A tyrosine in a loop near the C-terminus marks this site on the bacterial small ribosomal subunit protein bS18. Just before it in the chain lie a hydrophobic stretch and a helix rich in lysine and arginine.

Target: MANYYRKRVSPIKPGDPIDYKDVELLKKYITERGKIMPRRITGLTSKQQRDLTKSIKRARLVALLPYVNKES

Starting antibody Fv: VH: EVQLVQSGAEVKKPGASVKVSCKASGYTFTDYSMHWVRQAPGQGLEWIGGIDPGEGITYYRRKFQGRVTMTADTSTSTVYMELSSLRSEDTAVYYCARILEEDDGIYDPFAYWGQGTLVTVSS VL: DVQVTQSPSSLSASVGDRVTITCRSSQSLLDIFGRNRLSWYLHKPGKAPQLLIYDASNRASGVPDRFSGSGSGTDFTLTISSLQPEDFATYYCLQVSSGTYTFGQGTKVEIK

The predicted pose of the binder on its target:
Amino acid sequence: MANYYRKRVSPIKPGDPIDYKDVELLKKYITERGKIMPRRITGLTSKQQRDLTKSIKRARLVALLPYVNKES
Amino acid sequence: EVQLVQSGAEVKKPGASVKVSCKASGYTFTDYSMHWVRQAPGQGLEWIGGIDPGEGITYYRRKFQGRVTMTADTSTSTVYMELSSLRSEDTAVYYCARILEEDDGIYDPFAYWGQGTLVTVSS
Amino acid sequence: DVQVTQSPSSLSASVGDRVTITCRSSQSLLDIFGRNRLSWYLHKPGKAPQLLIYDASNRASGVPDRFSGSGSGTDFTLTISSLQPEDFATYYCLQVSSGTYTFGQGTKVEIK
């Protein structure tokens, strides 16, 4: 019963583009501090993870997503 | 302290290109985006675009797409902006600017500015 | 594209006056993280712009408390509670929306 969660299934279908303007999608892959989640957590393919990382960094560049917060 | 030191004034003819440098110091160069803003005589401030210097990811305002190229050299902590096919309307002071850092994080507005580089385009 | 309009284009004031400048955006600047993505700058000829306010209402470090920002969504205000001699300058709002940075056209504050 604890294995019903489908951690391997990516919400991003293979071949689907990762749009830097899709903040709702990208937001799912950053932590509450704004860090990009590692691939072992995201369950994405290596290519998807690279594309996601570039899209998140582009979104940060144009201020659509936050940068990493500092701990106090 | 954060410092941004730009290259000196340039005089160019229409149709030429100009490349302005911005050398950064006092912080981790690759952790913050760098942006370029200009002000033509008698005009307001105008954003040109920006660069993530760690990844080399760039984004340009549509008006400048095809004429502007921004690059970064991490070994010298220097950002460059090259503007081609210059017109008299490109006469302006060009600033590099780094985004804001406060105690609780990094924010998108421009807090640290270079001294400005006057580019004059005249026949 | 998001358009940003400041008003007034210029104003005359005396030292000690309360000054109010407005900035209106064609689209809401409230993002999905609950931030109003508008900032205010002071700019004097021959000098680089100086950031005053970020996220509509937060003073940047080192900015005097006579500067305050307010507003939400599409309508924003910069207030200088008691104008000082060093405050005569051109003020700009800056919005970040739809993946671009757009400055307002500026408001020149002149000595009366």

All structures and outcomes here are computed predictions, so experiments might show something different. HC and LC denote the binder's heavy and light chains, and residues without either label belong to the target. Numbering is sequential along each chain.

Initially, HC Glu55 and HC Glu101 form salt bridges with Lys57 and Lys70, respectively. CDR-H3 rests against Tyr67, while the light chain covers Val23, Lys27, Ala63, Leu65 and Pro66. Each mutant is made from the baseline, the best design so far.

## Mutant 1

What does HC Tyr59→Phe + HC Asp104→Leu do?

Result: It underperforms the baseline in silico. In CDR-H2, HC Tyr59 lies against Val62, while HC Asp104 in CDR-H3 grazes Asn69 and Lys70. Both mutations remove polar groups, but without a reliable model of the complex, neither can be singled out.

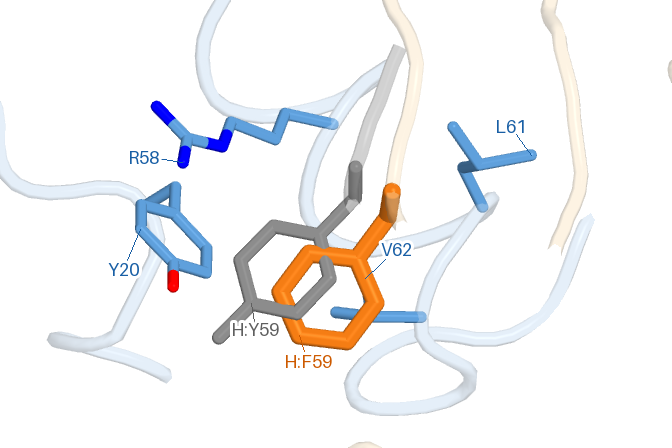
HC Tyr59→Phe near Tyr20, Arg58 and Val62, with the old side chain gray, the new one orange and target residues blue. These views use one predicted model apiece and draw its polar contacts as dashes; the description keeps to bonds found in a majority of the models.

## Mutant 2

How does HC His35→Tyr + LC Val96→Trp fare?

Result: In silico it underperforms badly, with no dependable binding arrangement. HC His35 in CDR-H1 originally brushes Leu61, and LC Val96 in CDR-L3 meets Ala63. The larger rings may crowd this hydrophobic stretch.

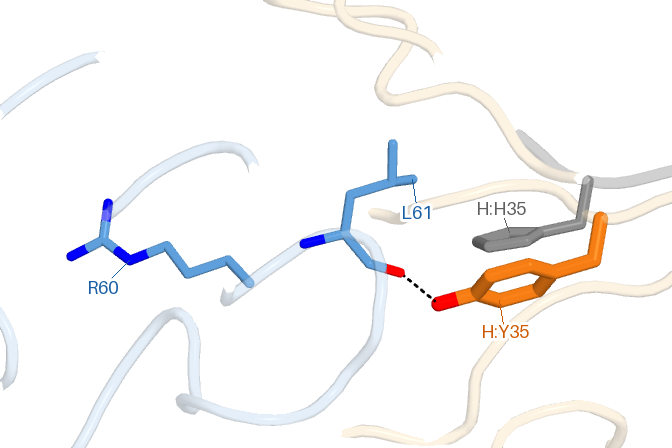
HC His35→Tyr beside Arg60 and Leu61.

## Mutant 3

What follows from LC Ile32→Asn + LC Arg37→Phe, both in CDR-L1?

Result: This pair greatly underperforms in silico, and its placement is uncertain. Polar asparagine may poorly replace isoleucine against Val23 and Lys27, and phenylalanine cannot supply arginine's hydrogen bond to the Ala63 backbone.

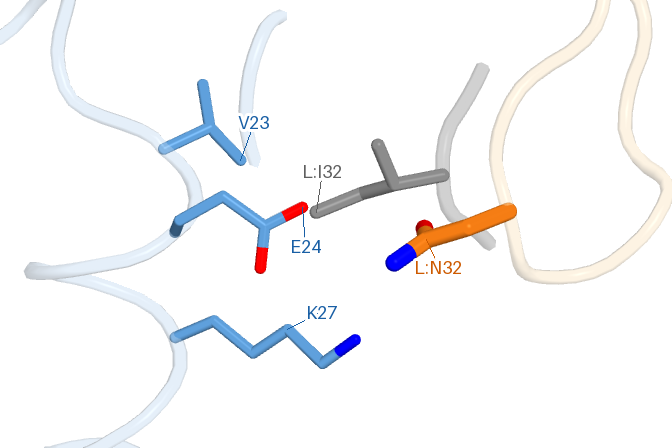
LC Ile32→Asn with Val23, Glu24 and Lys27.

## Mutant 4

How does HC Tyr32→Trp + LC Arg37→Gln compare?

Result: It underperforms by a wide margin in silico, yielding no trustworthy complex. HC Tyr32 in CDR-H1 has no stable target contact to lose. Glutamine, shorter than arginine and neutral, may fail to reach Ala63, though the tryptophan could also be responsible.

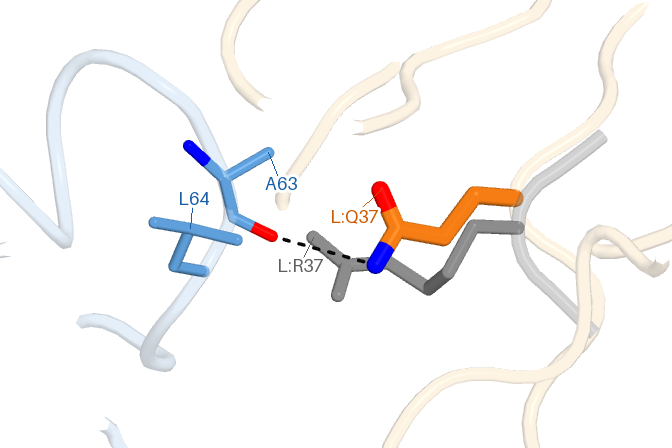
LC Arg37→Gln beside Ala63 and Leu64.

## Mutant 5

What happens with HC Glu101→Gln + LC Tyr101→Trp?

Result: The mutant outperforms in silico and becomes the baseline. Neutral glutamine in CDR-H3 gives up the Lys70 salt bridge. In CDR-L3, tyrosine skims Leu61 and Ala63, whereas tryptophan skims only Leu61. LC Arg35 gains packing against Pro66, but LC Ile32 leaves Lys27 and LC Arg37 loses its hydrogen bond. These contacts do not readily explain the gain.

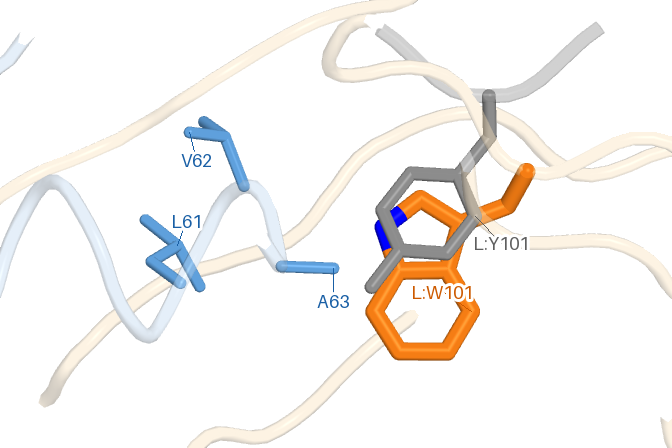
LC Tyr101→Trp with Leu61, Val62 and Ala63.

## Mutant 6

Where does HC Asp31→Glu + LC Val96→Tyr lead?

Result: It outperforms in silico, and both mutations carry forward. Neither acid at HC 31 in CDR-H1 holds a steady contact, while the tyrosine keeps valine's packing against Ala63. Elsewhere, HC Tyr59 reaches Tyr20, LC Trp101 meets Ala63 and LC Ile32 regains Lys27, although LC Arg35 loses its Pro66 packing. The pair may help by settling other side chains against the target.

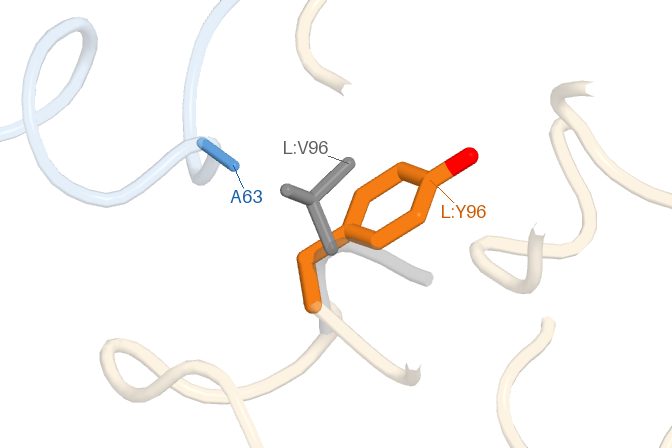
LC Val96→Tyr next to Ala63.

## Mutant 7

What comes of HC Asp52→Gln + HC Ile57→Tyr, both in CDR-H2?

Result: In silico the pair underperforms severely and cannot be placed reliably. HC Asp52 lightly touches Lys57 and Leu61 in the baseline, and HC Ile57 rests on Arg58. Losing negative charge or adding bulk could each suit this basic helix poorly.

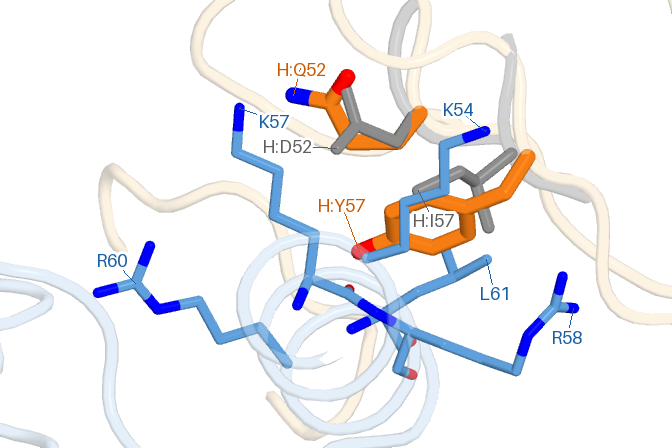
HC Asp52→Gln + HC Ile57→Tyr near Lys57, Arg58 and Leu61.

## Mutant 8

How does the design respond to HC Gly50→Met + HC Ile51→Met?

Result: It underperforms heavily in silico, with no clear binding geometry. Both original CDR-H2 residues sit at the edge of Leu61. Glycine has no side chain, so there may be no room for methionine in its place.

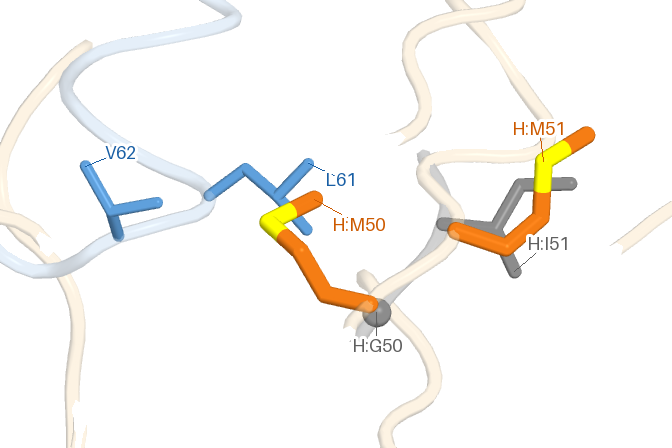
HC Gly50→Met + HC Ile51→Met beside Leu61 and Val62.

## Mutant 9

What is the effect of HC Asp104→Tyr + LC Arg35→Met?

Result: The baseline far outperforms it in silico. HC Asp104 borders Asn69 and Lys70, while LC Arg35 in CDR-L1 skirts Ala63 through Pro66. Their charge or polarity may matter despite such light contact, but the mutant's structure is too uncertain to tell.

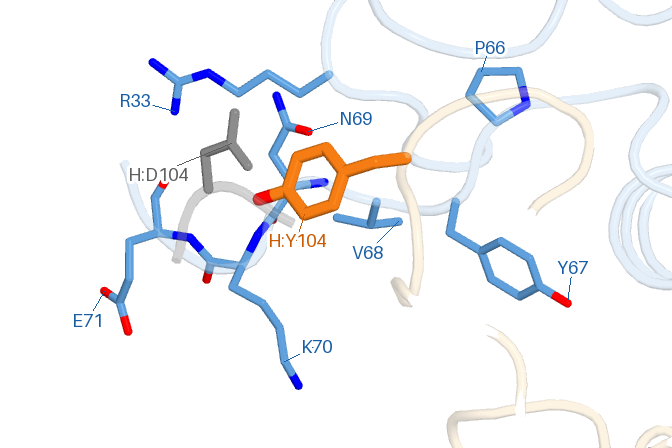
HC Asp104→Tyr with Tyr67, Asn69, Lys70 and Glu71.

## Mutant 10

What about HC Ser33→Tyr + LC Arg35→Tyr?

Result: This mutant underperforms sharply in silico and lacks a credible bound structure. Small HC Ser33 in CDR-H1 grazes Leu61 and Tyr67, and flexible LC Arg35 lines the intervening loop. Rigid rings may fit poorly at either position.

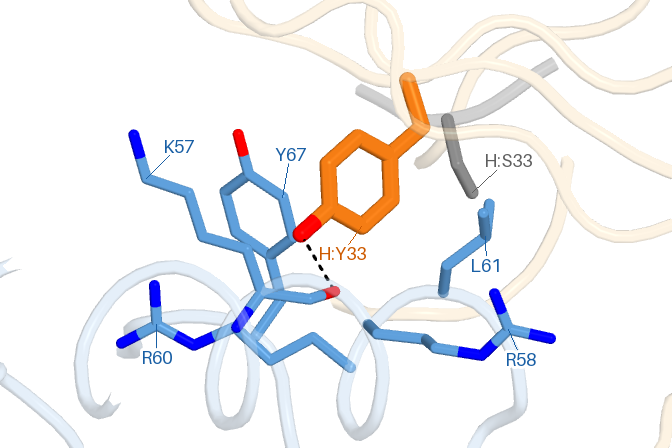
HC Ser33→Tyr near Arg60, Leu61 and Tyr67.

## Mutant 11

How does LC Ser97→Tyr + LC Trp101→Arg, within CDR-L3, turn out?

Result: It greatly underperforms in silico, leaving the binding mode unresolved. The serine originally brushes Leu64, and the tryptophan lies against Ala63. Arginine plausibly brings an unwelcome charge to this nonpolar patch, though tyrosine's bulk may contribute.

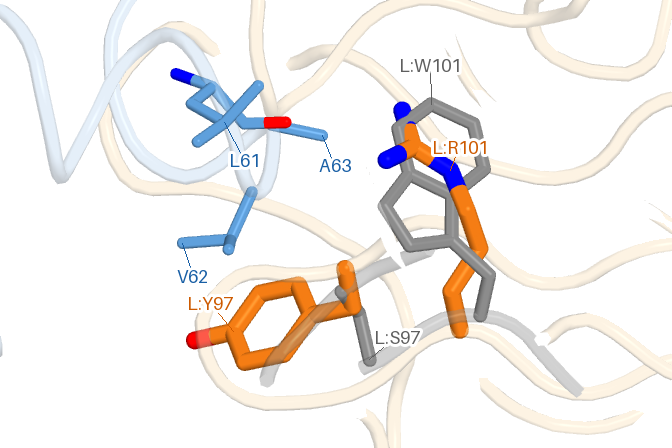
LC Ser97→Tyr + LC Trp101→Arg with Leu61, Val62 and Ala63.

## Mutant 12

What does HC Ile57→Tyr + LC Gly99→Tyr produce?

Result: In silico it underperforms by far, without a dependable complex. Rings replace the isoleucine on Arg58 and a CDR-L3 glycine bordering Val62 and Leu64. Both mutants containing HC Tyr57 fare badly, suggesting that isoleucine fits better, although neither isolates that mutation.

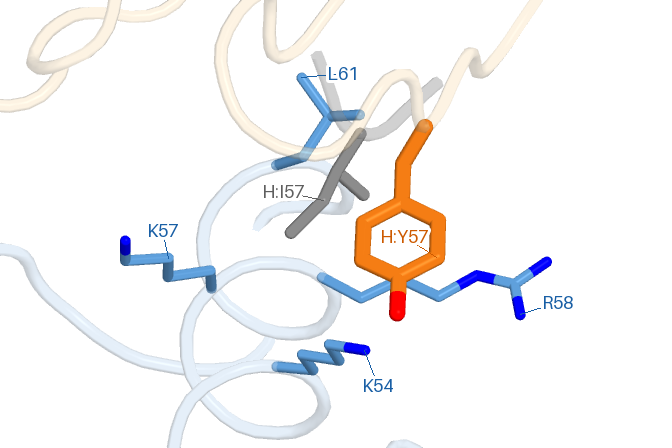
HC Ile57→Tyr near Lys54, Lys57 and Arg58.

## Mutant 13

How does HC Tyr32→Thr + HC Ser33→Tyr fare?

Result: The pair underperforms in silico. HC 32 still holds no steady contact, while HC Tyr33 packs against Arg60, Leu61 and Tyr67, well beyond serine's light touch. However, HC Ile99 loses Tyr67 and LC Phe33 loses Ile30. The new ring may gain its contacts at the expense of existing ones.

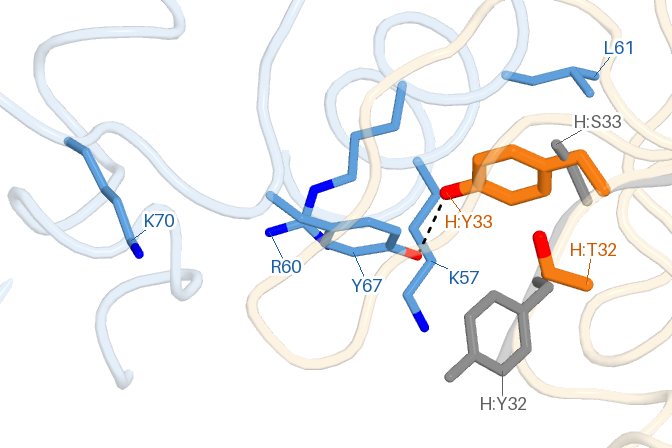
HC Tyr32→Thr + HC Ser33→Tyr with Arg60, Leu61 and Tyr67.

## Mutant 14

What follows from HC Asp104→Thr + LC Trp101→Ile?

Result: It roughly matches the baseline in silico and is not kept. Where aspartate only grazes Lys70, threonine forms a backbone-to-backbone hydrogen bond. Isoleucine loses tryptophan's Ala63 packing and merely brushes Leu61. The gain and loss may cancel.

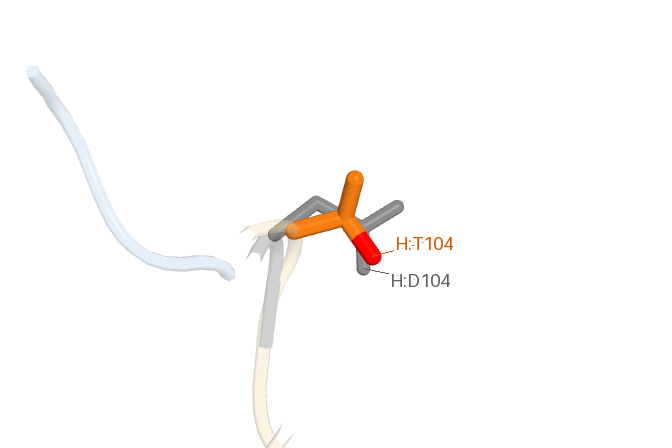
A close-up of HC Asp104→Thr.

## Mutant 15

What happens with HC Ile106→Tyr + LC Arg35→Tyr?

Result: The mutant underperforms severely in silico, and its orientation is uncertain. In CDR-H3, tyrosine may disrupt the fit of HC Ile106 against Tyr67. Yet every mutant replacing LC Arg35 fares much worse, so losing that arginine could also explain the drop.

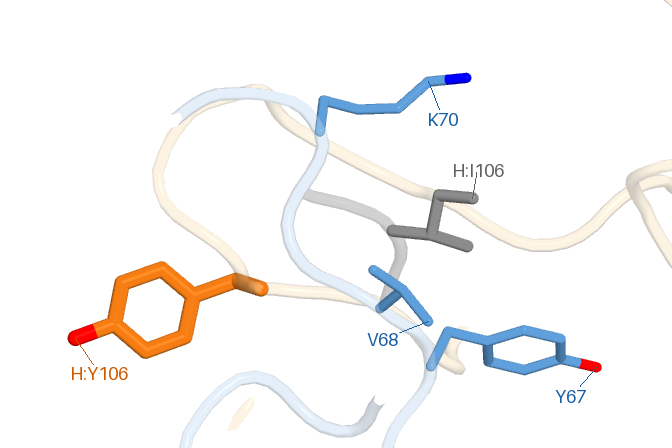
HC Ile106→Tyr beside Tyr67, Val68 and Lys70.

## Mutant 16

How does HC Tyr32→Ile + HC Asp104→Lys compare?

Result: In silico it performs about level, so the baseline stays. HC 32 remains without stable contact, and lysine makes the same backbone bond to Lys70 as threonine, suggesting that no particular side chain is required. HC His35 gains packing against Leu61, HC Ile57 reaches Lys54, and LC Trp101 hydrogen-bonds to the Leu61 backbone. Perhaps offsetting this, LC Ile32 loses Lys27 and LC Phe33 loses Ile30.

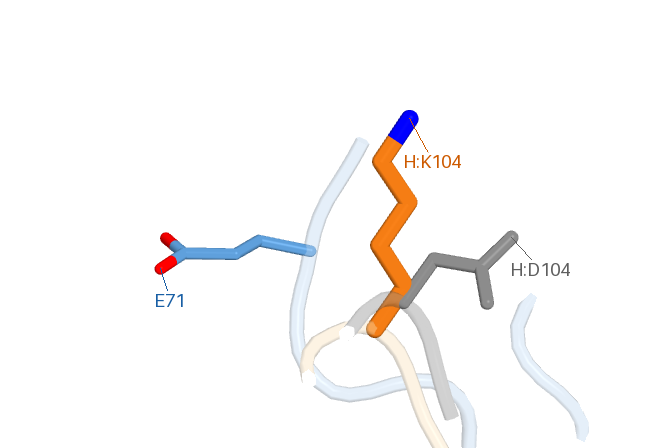
HC Asp104→Lys next to Glu71.

## Mutant 17

What comes of HC Tyr107→Ser + HC Asp108→His, both in CDR-H3?

Result: It outperforms in silico, and both mutations are kept. Serine packs against Tyr67 where tyrosine has no steady contact, while histidine gives up aspartate's contact with Ala63. HC Gln101 also meets Tyr67 as HC Ile99 and HC Ile106 release it. HC His35 gains Leu61 and HC Tyr59 gains Arg58, though LC Phe33 loses Ile30. The benefit may come from the loop rearranging around Tyr67.

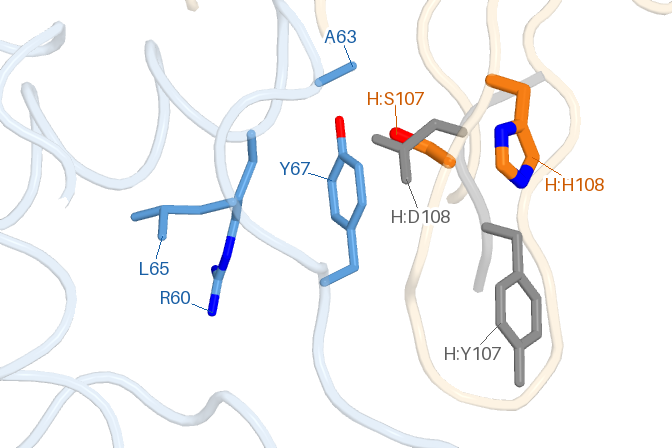
HC Tyr107→Ser + HC Asp108→His with Arg60, Ala63, Leu65 and Tyr67.

## What the target wants

Mutant 17 is the best design and far outperforms the start in silico. It carries HC Asp31→Glu + HC Glu101→Gln + HC Tyr107→Ser + HC Asp108→His + LC Val96→Tyr + LC Tyr101→Trp.

Final design: VH: EVQLVQSGAEVKKPGASVKVSCKASGYTFTEYSMHWVRQAPGQGLEWIGGIDPGEGITYYRRKFQGRVTMTADTSTSTVYMELSSLRSEDTAVYYCARILQEDDGISHPFAYWGQGTLVTVSS VL: DVQVTQSPSSLSASVGDRVTITCRSSQSLLDIFGRNRLSWYLHKPGKAPQLLIYDASNRASGVPDRFSGSGSGTDFTLTISSLQPEDFATYYCLQYSSGTWTFGQGTKVEIK

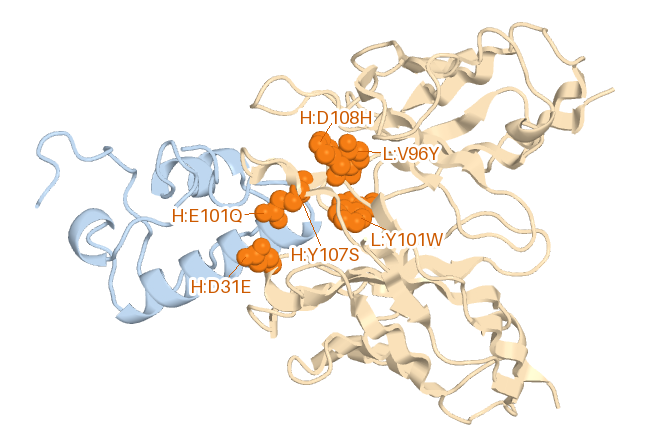
The final complex, with the target pale blue, the binder pale orange and mutated side chains as orange spheres.

The predictions favor aromatic and hydrophobic cover for the site's nonpolar center. In the confidently modelled final interface, HC His35 meets Leu61, while framework HC Trp47, HC Tyr59 and LC Trp101 surround Val62. LC Trp101 also covers Ala63. Nearby, LC Ile32 and LC Phe33 lie against Val23 and Lys27, and HC Ile57 rests on Arg58.

They also favor hydrogen-bonding side chains there: HC Tyr59 bonds to Tyr20, LC Trp101 to the Val62 backbone and LC Arg37 to the Ala63 backbone. Acids suit the flanking lysines, with HC Glu55 pairing with Lys57 and HC Glu31 now with Lys70. Tyr67 is held by neutral HC Gln101 and small HC Ser107, while HC Gly105 and HC Asp103 make backbone bonds to Tyr67 and Lys70, respectively.

Because mutations come in pairs, individual cautions remain inferences. The predictions argue against replacing LC Arg35 or LC Arg37, putting arginine at LC 101, or placing large hydrophobic side chains at HC 104, where threonine and lysine appear tolerated. They likewise disfavor tyrosine at HC 33 or HC 57 and added bulk at HC Gly50 or LC Gly99.